The site on general secretion pathway protein GspF, from Gammaproteobacteria, posed a problem of mixed chemistry. Aliphatic and aromatic side chains lay among glutamates and lysines on its helices, next to loops rich in polar groups. A minibinder had to cover the nonpolar surface while leaving those charges and polar groups with either a partner or access to water.

Target sequence: MRRARTVEEYVAWMKDALYEVEDMRASIEYDEEGMGATKPFIEEIESSLKNVFKQMESGEYCWNTGDLSYISVIRELDESVVPFRQLLIRINDTHKNGLETEEE

Starting minibinder, 70 residues: MSEEEEIQEHVRRMRGILLRNVPSKGRARKILRRAEAYLRAGFEEDAWAYVQEKAEAGMEEPRRFLRSVN

This is the structural model for those sequences.
Amino acid sequence: MRRARTVEEYVAWMKDALYEVEDMRASIEYDEEGMGATKPFIEEIESSLKNVFKQMESGEYCWNTGDLSYISVIRELDESVVPFRQLLIRINDTHKNGLETEEE
Amino acid sequence: MSEEEEIQEHVRRMRGILLRNVPSKGRARKILRRAEAYLRAGFEEDAWAYVQEKAEAGMEEPRRFLRSVN
Repeated sequence: MRRARTVEEYVAWMKDALYEVEDMRASIEYDEEGMGATKPFIEEIESSLKNVFKQMESGEYCWNTGDLSYISVIRELDESVVPFRQLLIRINDTHKNGLETEEE
Repeated sequence: MSEEEEIQEHVRRMRGILLRNVPSKGRARKILRRAEAYLRAGFEEDAWAYVQEKAEAGMEEPRRFLRSVN
């Protein structure tokens, strides 16, 4: 899985993921399309991403500390439910292994 | 504790700090190699100051891009 090559790209991926999650949560709240049972999972993913941003802002964020908390949630969701599942996986891979850079 | 054992304990602790705070494992490895050279030359305080400086720089990098999120 491709990891982010710069911190800027990594943060941009996280912003994209948060946007998608917030958009999906809002859609579920207004549409009765049979996705009501998915709402708690989507809210949990949203909370997980927001917590990472809070950690970065406070200086508490650490790389290479195991899976981000949303990973256990997305394992229970099909890609047809979460179209940006691959993005969430790439973010987690970058968190766990650091930037994809050539050795210096 | 022997001098070698003391150096290796410092290196282990420095590695932990660097891996958690520096975005790239390659960069962290280079920083650690230089810090170990300082330790072996007897410059323990300089080694730790160097590691702390690099860890802080690594921590600050994500913050630069957060302002547009709120």

All structures and outcomes here were predicted by a structural model, and are plausible but untested.

## Trial 1: positions 27 and 69

Changing R to V at position 27 and V to L at position 69 put the binder far behind the starting design in the prediction. Binder R27, in helix 2, had made no stable contact, while V69, in helix 3, had rested against target K15. The variant could not be placed reliably on the target. The longer leucine may have fitted poorly, but neither mutation was tested alone.

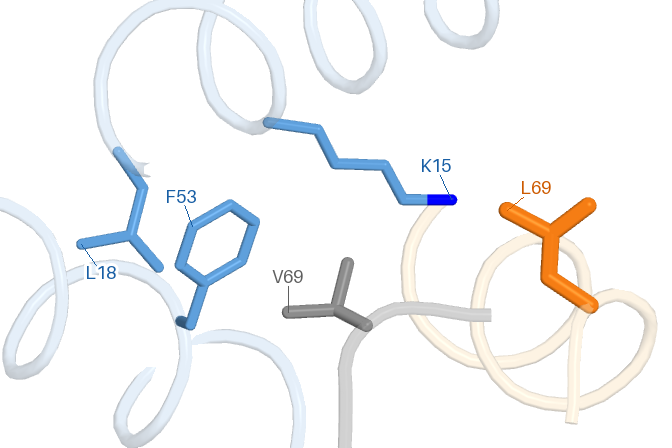
V (gray) to L (orange) at position 69, with the variant laid onto the earlier pose and target K15, L18 and F53 in blue. Dashes in these pictures mark polar contacts in a single prediction; the text follows the consensus of the predictions, so the two can differ.

## Trial 2: positions 22 and 29

With V to W at position 22 and R to H at position 29, the design was expected to be a much weaker binder than the start. Binder V22, in a loop, had only grazed target W63, and R29, in helix 2, had grazed target E103. No dependable binding arrangement emerged, a loss that such faint contacts did not explain.

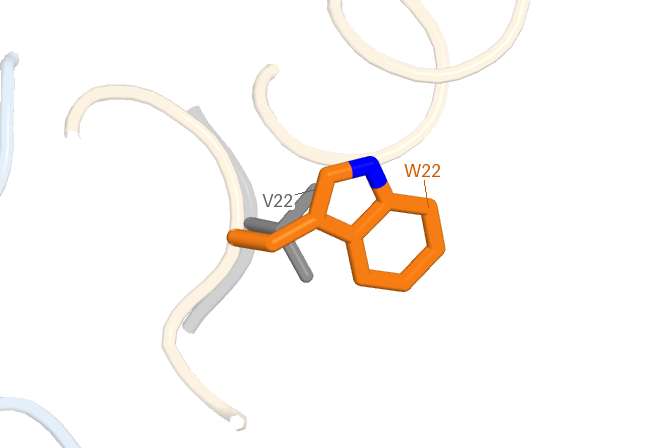
V to W at position 22, with no target residue near enough to be drawn.

## Trial 3: position 62

A single mutation in helix 3, P to V at position 62, came out ahead in the prediction. The proline had lain against target V7 and M56, whereas the valine met M56 and W63. Elsewhere, the backbone of binder F65 lost its hydrogen bond to target K15. Valine's branched side chain probably suited this nonpolar patch, and it also restored the backbone NH that proline lacks. The variant became the best design so far.

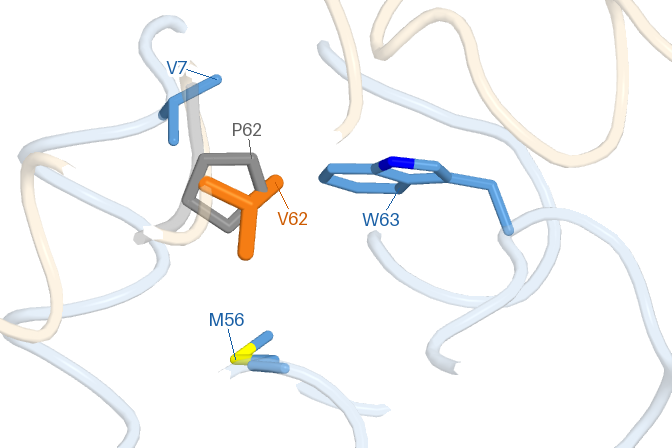
P to V at position 62, with target V7, M56 and W63.

## Trial 4: position 30

Mutating K to R at position 30 left the prediction about level with the best design so far. This helix 2 lysine had no lasting contact, and the arginine only brushed target E103. Exchanging positive side chains at the rim of the interface apparently mattered little, and K30 stayed.

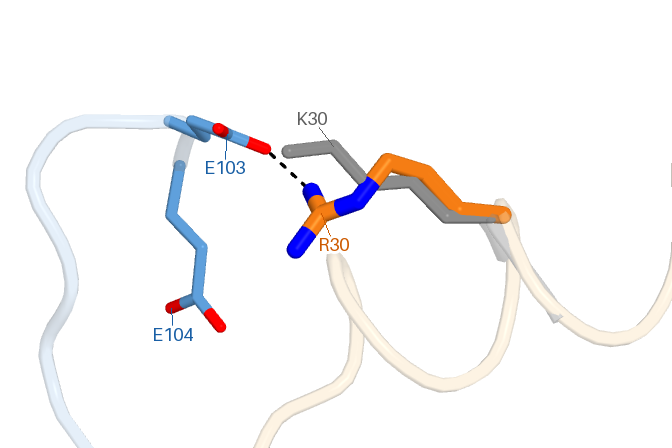
K to R at position 30, with target E103 and E104.

## Trial 5: position 23

The variant with P to F at position 23 fell far behind in the prediction. In the binder's loop, P23 had nestled against target V7, W63 and L99, with a main-chain hydrogen bond to the backbone of L99. With phenylalanine, the binder's placement became uncertain. Proline's compact ring restricts the backbone, so it may have held the loop in a shape that a bulky, more flexible residue supported less well.

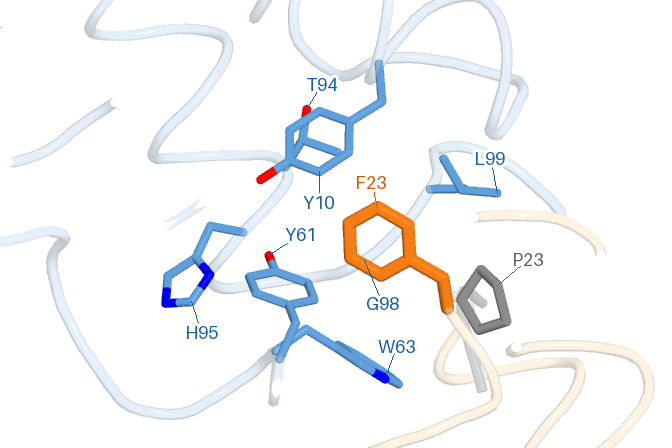
P to F at position 23, with target residues including Y61, W63 and L99.

## Trial 6: positions 22 and 25

Pairing V to F at position 22 with K to T at position 25 gave what was expected to be a far weaker binder. Binder V22 had lightly touched target W63, and K25, in helix 2, had leaned on target N97. No trustworthy complex was obtained. As in trial 2, an aromatic ring at 22 may have disturbed the loop, although the shorter threonine could also have lost the reach to N97.

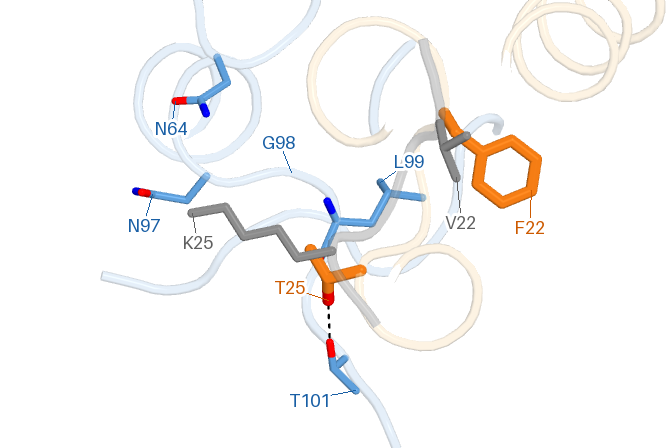
K to T at position 25 and V to F at position 22, with target N64, N97, G98, L99 and T101.

## Trial 7: positions 20 and 27

Together, R to F at position 20 and R to L at position 27 came out far behind in the prediction. Binder R20, in helix 1, had sat against target C62 and formed a backbone-to-backbone hydrogen bond with W63, while binder R27 had skimmed target L99. The variant had no well-defined position on the target. This trial and trial 1 both made position 27 hydrophobic and fared badly, but each carried another mutation, so the cause stayed open.

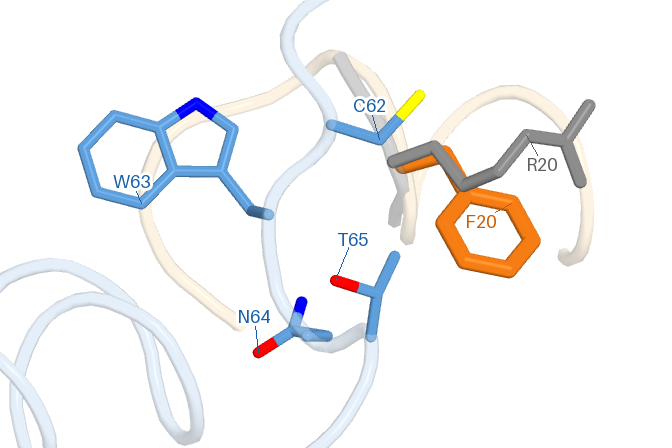
R to F at position 20, with target C62, W63, N64 and T65.

## Trial 8: positions 19 and 24

After L to I at position 19 and S to V at position 24, predicted binding was essentially unchanged. In helix 1, the backbone hydrogen bond from binder L19 to target N64 gave way to glancing contact with W63 and N64. In the binder's loop, V24 settled onto target L99, which serine had scarcely reached. The backbones of binder F65 and S68 gained hydrogen bonds to target K15, while binder P23 lost its packing against target V7. Gains and losses seemed to cancel, and neither mutation was kept.

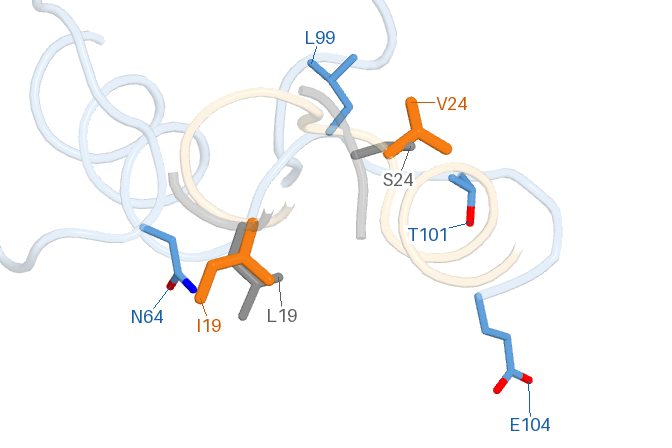
L to I at position 19 and S to V at position 24, with target N64, L99, T101 and E104.

## Trial 9: position 62

Mutating V to A at position 62 was expected to make a much weaker binder. Valine had contacted target M56 and W63, and with alanine the complex could no longer be modelled with confidence. A lone methyl group was probably too small for a space that both valine and proline had occupied.

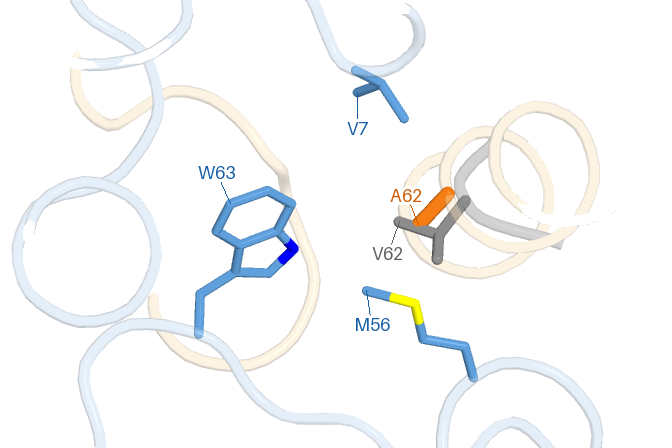
V to A at position 62, with the variant laid onto the earlier pose beside target V7, M56 and W63.

## Trial 10: positions 59 and 66

Two helix 3 mutations, M to R at position 59 and L to Y at position 66, produced a design expected to be a stronger binder. Binder Y66 kept leucine's contacts with target F53, M56 and E57 and added a hydrogen bond to E57. Binder R59 only grazed target G59, against which methionine had rested. Tyrosine plausibly suited a nonpolar patch with an acidic edge, though its contribution was not isolated. Both mutations joined V62 in the best design so far.

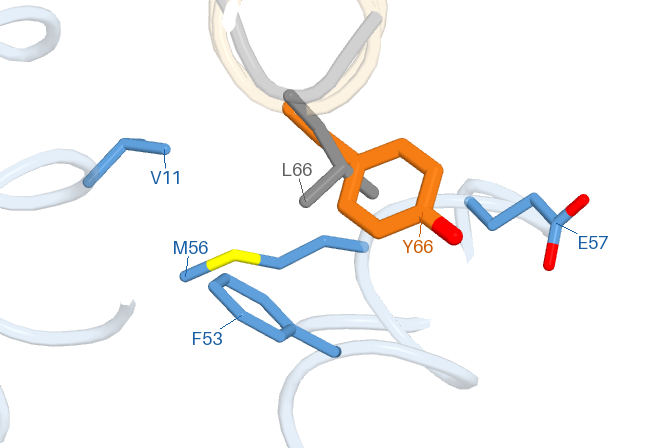
L to Y at position 66, with target V11, F53, M56 and E57.

## Trial 11: positions 19 and 63

The combination of L to S at position 19 and R to A at position 63 landed far behind in the prediction. Binder S19 still hydrogen-bonded to target N64. In helix 3, binder R63 had hydrogen-bonded to the backbone of target E57 and S58, but alanine hardly reached that region. Binder R67 engaged target E57 instead, while Y66 lost its hydrogen bond there, and binder E61 and V69 came away from target V7 and V11, respectively. Losing the long donor at 63 may have unsettled the helix, although an effect of the serine could not be excluded.

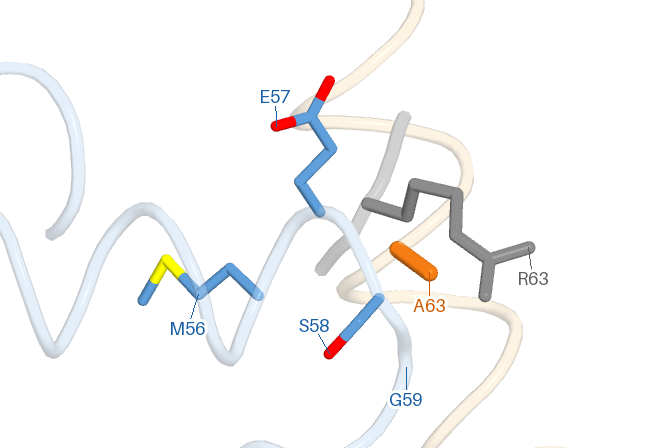
R to A at position 63, with target M56, E57, S58 and G59.

## Trial 12: position 66

With Y to R at position 66, the binder came out behind the best design so far in the prediction. Arginine lay against target E57 and hydrogen-bonded to the backbone of E57 and S58, but gave up tyrosine's contacts with F53 and M56, and the binder sat differently on the target. The new polar bonds apparently did not make up for the lost nonpolar packing.

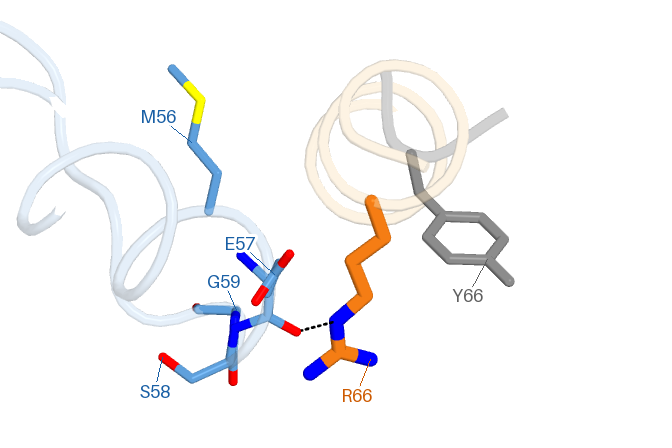
Y to R at position 66, with the old binder laid onto the new pose beside target M56, E57, S58 and G59.

## Trial 13: positions 19 and 65

Changing L to E at position 19 and F to A at position 65 moved the design ahead in the prediction. Binder E19 lost the backbone hydrogen bond to target N64 and only brushed W63 and N64. In helix 3, A65 kept phenylalanine's contacts with target V7 and E8 but not V11. Binder V62 now reached target V7, while Y66 lost its hydrogen bond to target E57. Removing the ring may have let the helix seat better around V62, but the glutamate could also have contributed. Both mutations were carried forward.

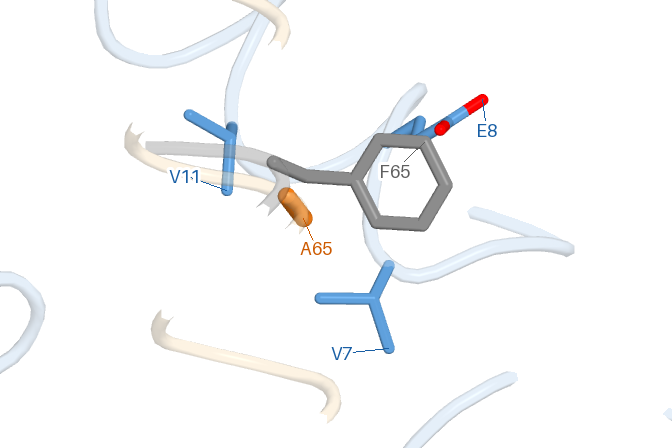
F to A at position 65, with target V7, E8 and V11.

## Trial 14: position 62

The prediction for V to T at position 62 roughly matched the best design so far. Valine had been touching target V7, M56, Y61 and W63. Threonine packed against V7 and M56 and hydrogen-bonded to W63. The two residues share a branched shape, which suggested that size and fit mattered more here than strictly nonpolar character. V62 was retained.

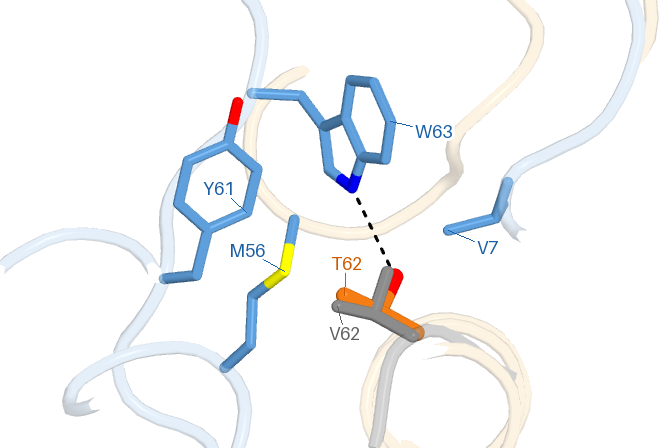
V to T at position 62, with target V7, M56, Y61 and W63.

## Trial 15: positions 23 and 66

A design carrying P to F at position 23 and Y to L at position 66 was expected to be a far weaker binder. Binder F23 preserved proline's contacts, and L66 met target V11, F53, M56 and E57, with a backbone hydrogen bond to K15. Binder V62 lost target V7, while binder R59 and V69 gained packing against target G59 and E8, respectively. These contacts did not account for so large a drop. Trial 5 made F23 the likelier cause, without clearing L66.

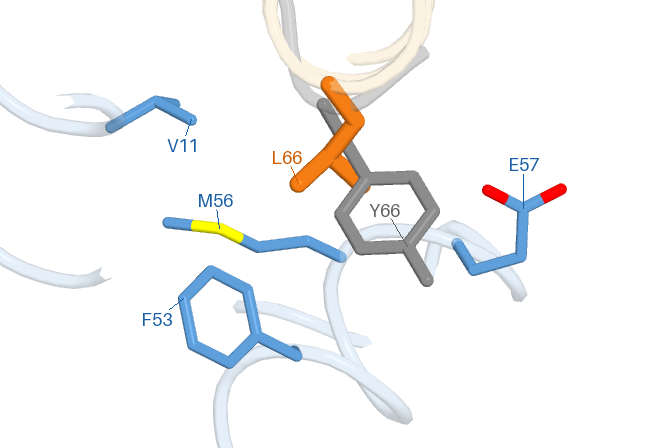
Y to L at position 66, with target V11, F53, M56 and E57.

## Trial 16: positions 20 and 63

Mutating R to A at position 20 and R to K at position 63 made no appreciable difference to the prediction. Binder A20 kept both the contact with target C62 and the backbone hydrogen bond to W63, so neither seemed to need a long side chain. Binder K63 rested on target G59, whereas arginine had rested on E57. Set beside trial 11, this hinted that a long, positive residue was useful at 63. Neither mutation was adopted.

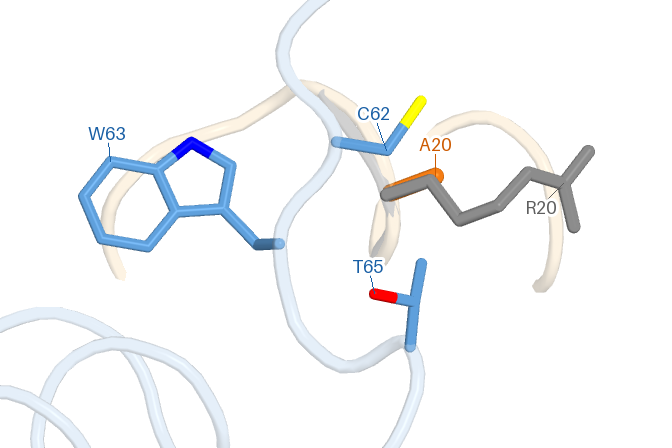
R to A at position 20, with target C62, W63 and T65.

## The final design

The best design overall came from trial 13 and finished far ahead of the start in the prediction. It carried L to E at position 19, M to R at position 59, P to V at position 62, F to A at position 65 and L to Y at position 66, and its interface was modelled with confidence.

Final sequence: MSEEEEIQEHVRRMRGILERNVPSKGRARKILRRAEAYLRAGFEEDAWAYVQEKAEAGREEVRRAYRSVN

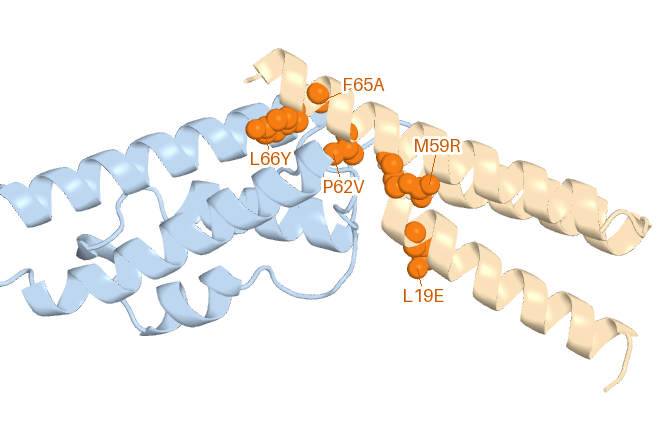
The whole final complex, with the target in pale blue, the binder in pale orange and the side chains that differ from the start as orange spheres.

## What this target wants from a binder

The predictions favored an interface carried by the binder's loop around position 23 and by helix 3. At 23 they preferred proline, set against target V7, W63 and L99. Binder positions 20 and 23 also paired their backbones with target W63 and L99, and either arginine or alanine supported that bond at 20.

On helix 3, they favored a small branched residue at 62, valine or threonine, facing target V7, M56 and W63. At 66 they favored a large, mostly nonpolar side chain over target F53 and M56. Tyrosine served there even without its hydrogen bond to target E57. Alanine at 65 and arginine or lysine at 63 also appeared in the leading designs, though that evidence came from paired mutations, as did the case for binder E19 and R59.

The clearest things to avoid were phenylalanine at 23, alanine at 62 and, less severely, arginine at 66. Paired mutations also cast suspicion on aromatics at 20 or 22, hydrophobic residues at 27 and alanine at 63. Overall, predicted binding seemed to depend more on a close fit to the target's nonpolar patch than on added hydrogen bonds.